Nanobody substitutions at the surface of the toxin RelE

The target is the addiction module toxin RelE from an unclassified Bacteroides, possibly a single domain of it: MIRRIIFHKHHFLEFYQNLDSEVQEKIEYVFYIIRNSEIIPSKFFKSLEGAEGLYEIRIQFSNNIFRIFCFFDEDHIVILLHGLQKKSQKLLKKEIIKAAYLRQEYYREKGIKKS

The starting nanobody is: EVQLVESGGGLVQPGGSLRLSCAASGFTFSNYLMSWVRQAPGKGLEWVSYILPRGVLTNYADSVKGRFTISRDNSKNTLYLQMNSLRAEDTASYYCARGVLDNNGRLVWGQGTLVTVSS

Structure prediction before any mutation:
Amino acid sequence: MIRRIIFHKHHFLEFYQNLDSEVQEKIEYVFYIIRNSEIIPSKFFKSLEGAEGLYEIRIQFSNNIFRIFCFFDEDHIVILLHGLQKKSQKLLKKEIIKAAYLRQEYYREKGIKKS
Amino acid sequence: EVQLVESGGGLVQPGGSLRLSCAASGFTFSNYLMSWVRQAPGKGLEWVSYILPRGVLTNYADSVKGRFTISRDNSKNTLYLQMNSLRAEDTASYYCARGVLDNNGRLVWGQGTLVTVSS
């Protein structure tokens, strides 16, 4: 294992737990690749334009693309939330803003976790 | 129908260990994210850990990281929580749950098993 994946709260998991088993299996496969591969194939992992330090994990299943917003903290990838597939740029910007807010929340909580 | 039955709780000294088990029935266990939650006396529910359906990922509350280990055996429909280096603040009823702790009707949980850590 080269990288750890952690989830910030339950935002992504609430979405994930309601997906069909086949979609869940594909997501778990991509997570396995991210944890264990020296180089993550760019088809699964891309930086987000206009949002420094934010990334998306991309999972294609049939005609759908599932997006998972995340970022690096040390040797961890922190999963923030899912994104909707095939959207207007307006909705994509809204999701990115929410992801950035959740990253800020993560760091605020990390700074007080000893208390 | 859908049933989750926890076992393995008891009285233990600080620094001790316990292993909790949760027997699942009435559903296809291997298809579900499973979690442990706990409730200390007089307090609300607190998330402890979860594990994805095929066990690829696990995650833990900061208060238990490095001390507790969640695992599952999908061939036996059983969820486990290995608890090491137990502390007084770990005293609680521990519940096996299907899904993550949230606000909808998709969370199914058992009767719980009591863990008491006392010197």

Residues are numbered sequentially along each chain, not by an antibody scheme. All structures and effects on binding described here come from computation, and none has been measured.

The nanobody sits across a strand and helices near the target's N-terminus. In CDR2, Y50, L52 and L57 gather around target F7, with L52 and L57 also reaching target F31, while R54 forms a salt bridge with target E28. L33 in CDR1 and V100 in CDR3 rest against target L13. This design is the first baseline.

R54F/V56M, in CDR2, is predicted to stabilize the complex. Binder F54 gives up the salt bridge but keeps the backbone hydrogen bond to target E28, and lies along S21, Q24, E25 and E28. M56 moves from target Y32 and R35 to E28 and Y29. Broader packing on this helix may outweigh the lost charge pair, though the pose also shifts and neither substitution can be credited alone. Both enter the baseline.

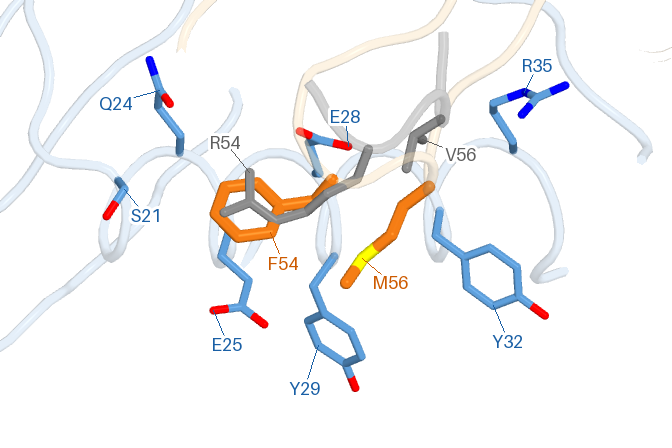
R54F/V56M near target Q24, E25, E28 and Y29, with old side chains gray, new ones orange and target residues blue. Throughout, dashed lines are the polar contacts of just the one model drawn; the description keeps to bonds found in a majority of the models.

N31L/R106I is expected to hurt. In CDR1, L31 packs against target S21, where asparagine only grazed Q17 and Q24. In CDR3, I106 loses the arginine's salt bridge to target E14 and finds no replacement. Either the missing charge or a greasy side chain among polar neighbors could be responsible.

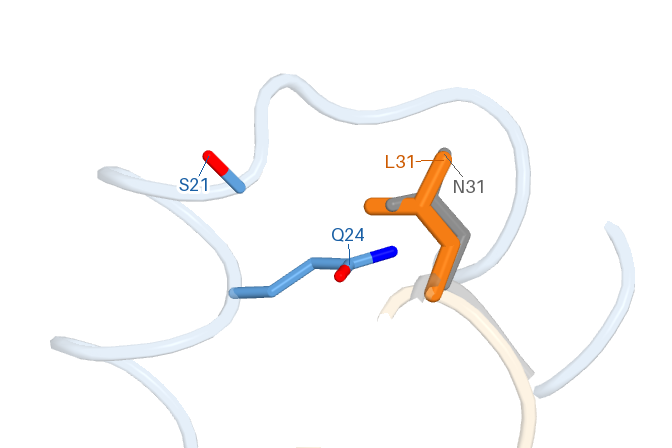
N31L with target S21 and Q24.

F54R/N104Q is predicted to destabilize the complex severely. No reliable pose emerges, so only the old contacts can be read: binder F54 covered the helix around target E28, and N104 in CDR3 hydrogen-bonded to target H10. Arginine was accommodated at 54 in the starting design, so its return may not be the whole explanation.

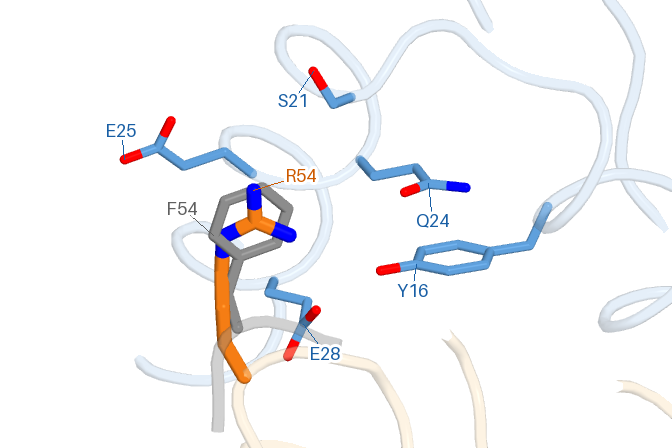
F54R with target Y16, S21, Q24, E25 and E28.

With Y32H/L52S, the expected harm is large, and the binder's placement is uncertain. In the baseline, binder Y32 leans on target Q17, and L52 touches F7, E28 and F31. A small, polar serine probably cannot fill the space beside those aromatic rings.

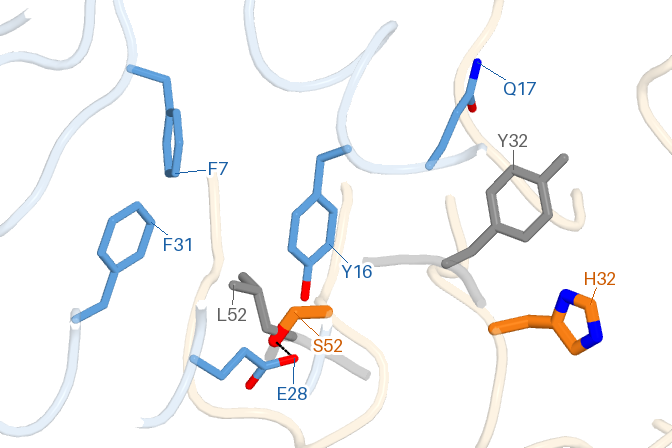
Y32H/L52S with target F7, Q17, E28 and F31.

L52V/V100W is expected to hurt. The shorter V52 keeps target E28 but no longer reaches F7 or F31. W100 retains target L13 and adds packing and a hydrogen bond at F7, yet the mutant still falls behind, suggesting that leucine's reach matters. The baseline is unchanged.

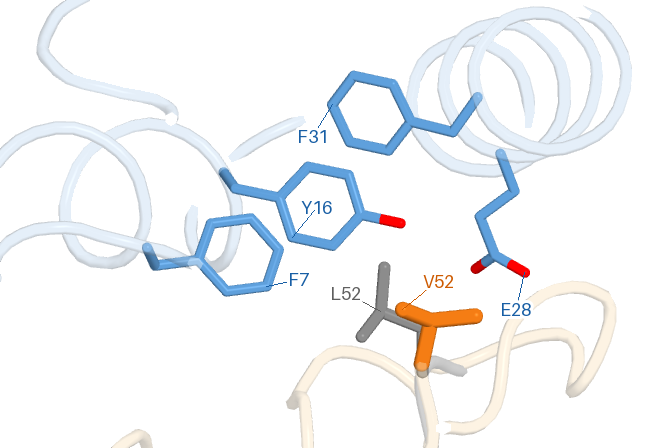
L52V with target F7, Y16, E28 and F31.

F54D/N59K is predicted to destabilize the complex greatly, leaving no dependable pose. Aspartate replaces the ring that lay on target E25 and E28, while lysine replaces a CDR2 asparagine that hydrogen-bonded to target R4 and the I5 backbone. Both would bring like charges together, a plausible cause.

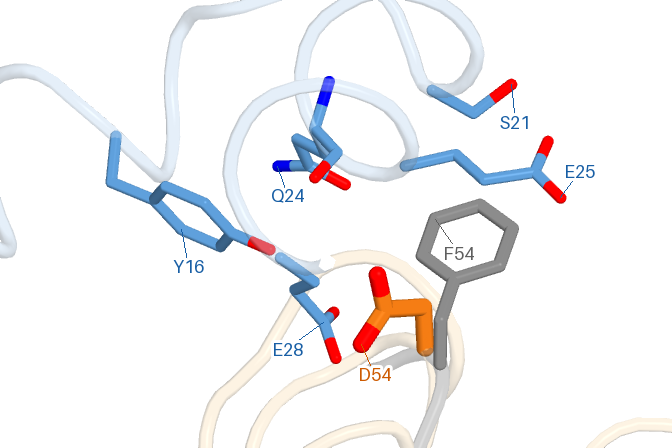
F54D, laid onto the earlier design's pose, with target Q24, E25 and E28.

Y32H/F54I is expected to hurt badly, again without a trustworthy pose. Isoleucine is hydrophobic, but its branched shape may not cover the target helix as the flat ring does. The mutant also replaces the tyrosine beside target Q17, so the blame cannot be divided.

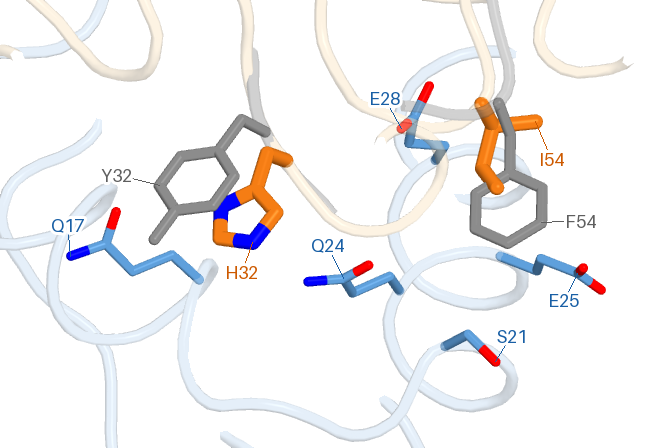
Y32H/F54I with target Q17, S21, Q24, E25 and E28.

N31H is predicted to stabilize the complex. Where asparagine hardly met the target, histidine packs against Q24 and hydrogen-bonds to both Q24 and Q17. Its ring offers a flat face together with polar nitrogens, which seems to suit this glutamine-lined edge. As the only substitution, it earns the credit and joins the baseline.

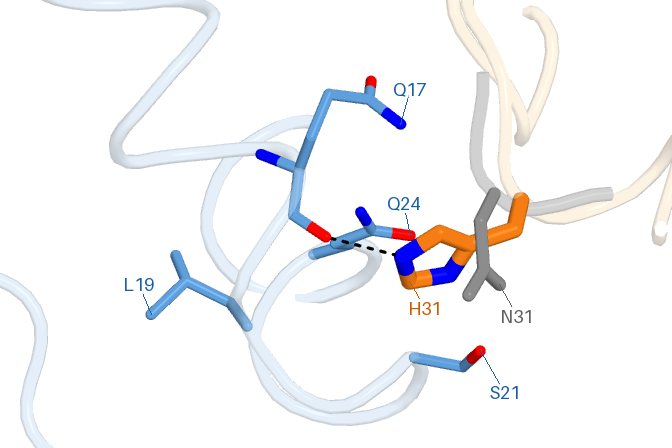
N31H with target Q17, L19, S21 and Q24.

For L52Q/L57T, strong destabilization is predicted, and no pose can be trusted. Both binder leucines touched target F7 and F31, and L57 also reached I5 and R35. Polar replacements presumably leave this hydrophobic patch poorly covered.

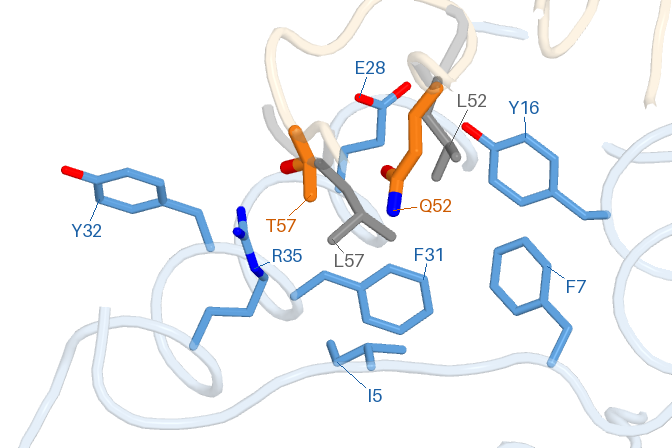
L52Q/L57T, laid onto the earlier design's pose, with target I5, F7, F31 and R35.

N103W is expected to make little difference. The tryptophan gives this CDR3 position, previously without a lasting contact, a hold on target H10. However, binder L33 slips off target F7 and R106 stops packing on E14, which may cancel the gain. It is not carried forward.

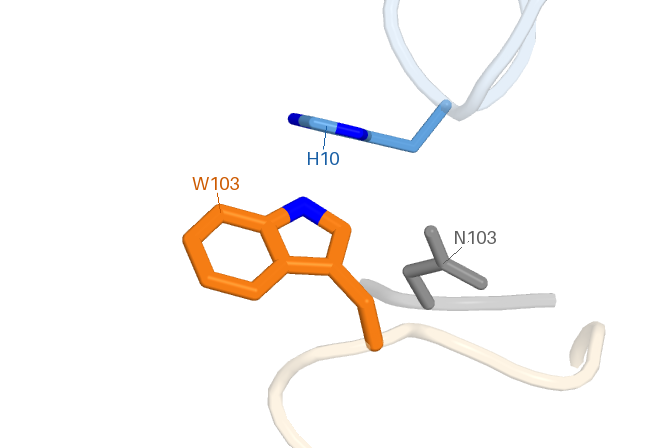
N103W with target H10.

P53Q/L57D is predicted to destabilize the complex sharply. In CDR2, Q53 trades proline's packing on target Y16 for backbone hydrogen bonds to Y16 and E28. D57 forms a salt bridge with target R35, but loses I5 and F7 and sits close to the like-charged E28. The pose shifts, and the new polar bonds apparently fail to repay the lost hydrophobic packing.

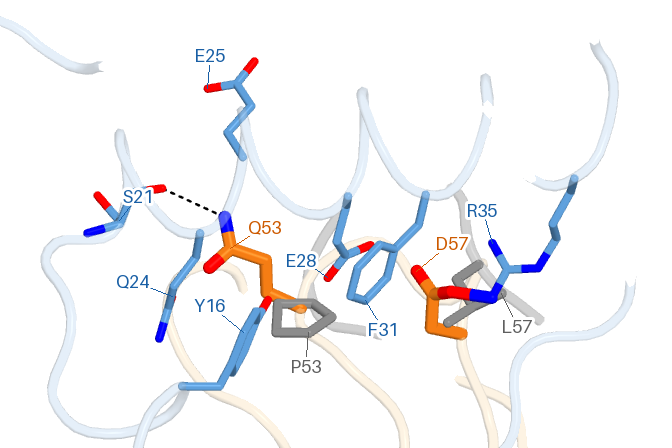
P53Q/L57D with target Y16, E28, F31 and R35.

Y50S alone is expected to hurt greatly. The tyrosine packed against target F7 and hydrogen-bonded to the I5 backbone, whereas serine holds neither. The binder shifts, and CDR1 loses contacts with target Q17. A large side chain here seems to brace the wider interface.

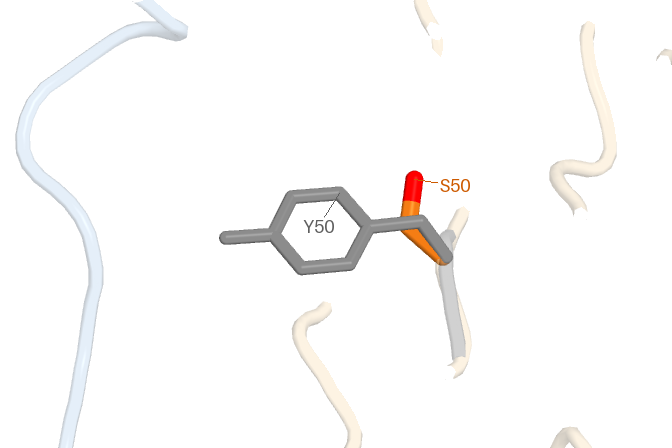
Y50S, with the old binder laid onto the new pose and no target residue close enough to be drawn.

F54R/M56A is predicted to destabilize the complex substantially. R54 makes a salt bridge with target E25 but leaves S21 and Q24, and A56 exchanges packing on E28 and Y29 for a backbone hydrogen bond to R35. The pose moves. Charge pairing again looks like a poor substitute for covering this helix.

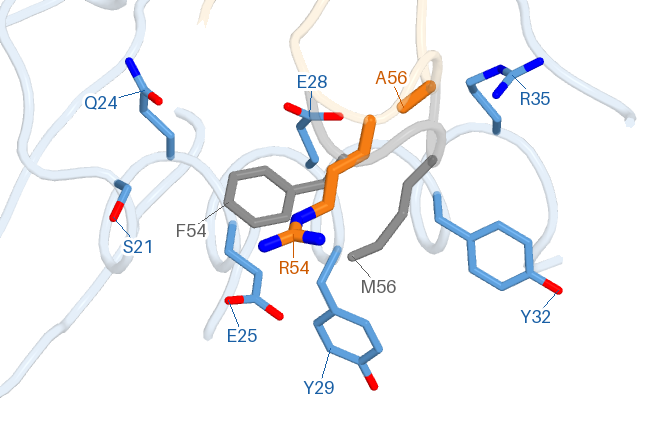
F54R/M56A with target E25, E28, Y29 and R35.

L52E/N59D is expected to hurt severely and yields no credible pose. Glutamate would put a charge beside target F7, F31 and the acidic E28. Aspartate might suit target R4, but unlike asparagine its side chain cannot donate a hydrogen bond to the I5 backbone.

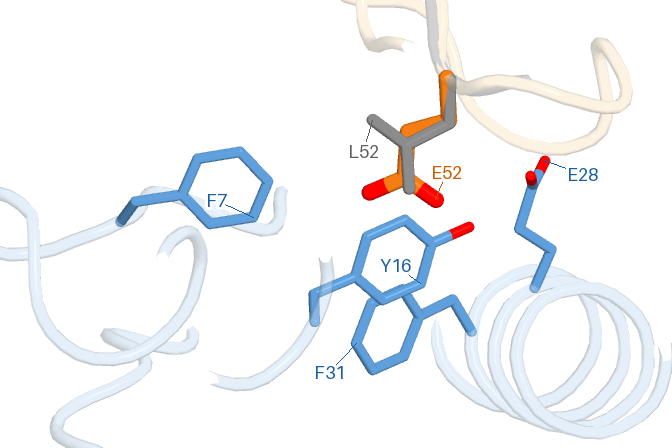
L52E, laid onto the earlier design's pose, with target F7, Y16, E28 and F31.

A large destabilization is predicted for Y50F/P53M, whose placement remains unresolved. Phenylalanine lacks the hydroxyl that could bond to the target I5 backbone, and methionine puts a long side chain where compact proline met target Y16. Crowding is possible, but the contacts do not settle the cause.

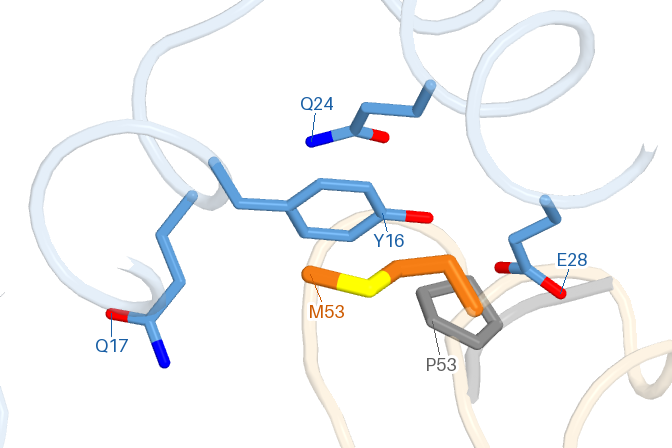
P53M with target Y16, Q17, Q24 and E28.

P53A/V100L is expected to help. A53, with a backbone NH that proline lacks, makes backbone hydrogen bonds to target Y16 and E28, while L100 stays on target L13. Binder L52 gains target Y16 and L33 bonds to Q17, although Y50 loses its bond to I5. Q53 made the same backbone bonds in a mutant that fared badly, so they are no guarantee. Both substitutions enter the baseline.

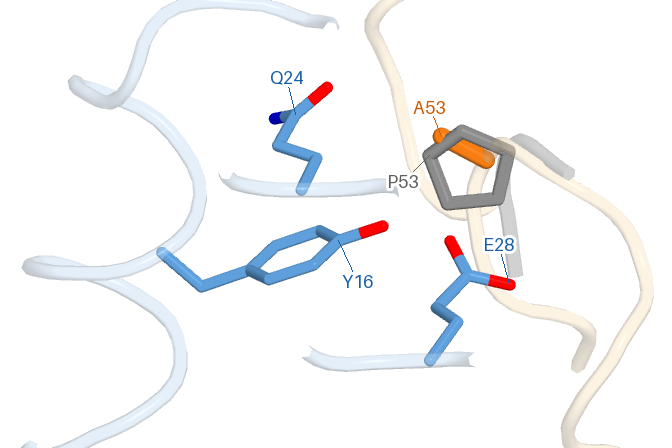
P53A with target Y16, Q24 and E28.

Y50F/G105E is predicted to stabilize the complex. F50 keeps the packing on target F7, and the tyrosine's hydrogen bond was already gone, which may make its hydroxyl dispensable. E105 in CDR3, like the glycine before it, has no lasting target contact. Binder N103 gains target H10, while R106 loses its salt bridge to E14. These contacts do not clearly explain the gain. Both substitutions are kept.

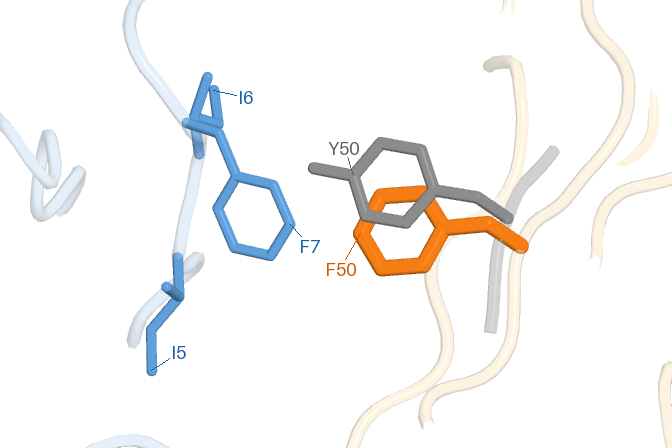
Y50F with target I5, I6 and F7.

The best design overall carries N31H/Y50F/P53A/R54F/V56M/V100L/G105E. It has a confidently modelled interface and is predicted to form a far more stable complex than the starting design. Its sequence is: EVQLVESGGGLVQPGGSLRLSCAASGFTFSHYLMSWVRQAPGKGLEWVSFILAFGMLTNYADSVKGRFTISRDNSKNTLYLQMNSLRAEDTASYYCARGLLDNNERLVWGQGTLVTVSS

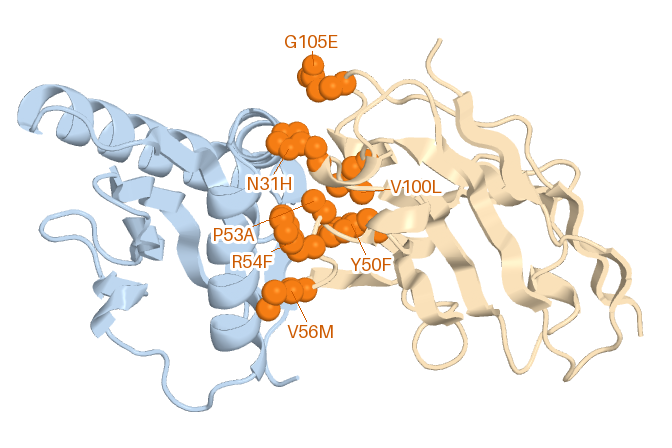
The whole final complex, with the target pale blue, the binder pale orange and side chains that differ from the start as orange spheres.

For this target, the predictions favor an interface carried by CDR2. The patch around target F7 and F31 calls for an aromatic ring at binder 50 and leucines at 52 and 57. The helix from target S21 to Y32 is best covered by phenylalanine at 54 and methionine at 56, with a small residue at 53 and the loop's backbone hydrogen-bonding to target E28. At the edges, the favored choices are histidine at 31 against target Q17 and Q24, tyrosine at 32, an aliphatic residue at 100 against L13, and asparagine at 59 beside the I5 backbone.

The predictions disfavor serine at 50, shorter or polar residues at 52 and 57, acidic side chains near target E25 and E28, and giving up packing to gain a salt bridge. Only N31H, Y50S and N103W appear in isolation, so the other preferences are inferences from paired substitutions.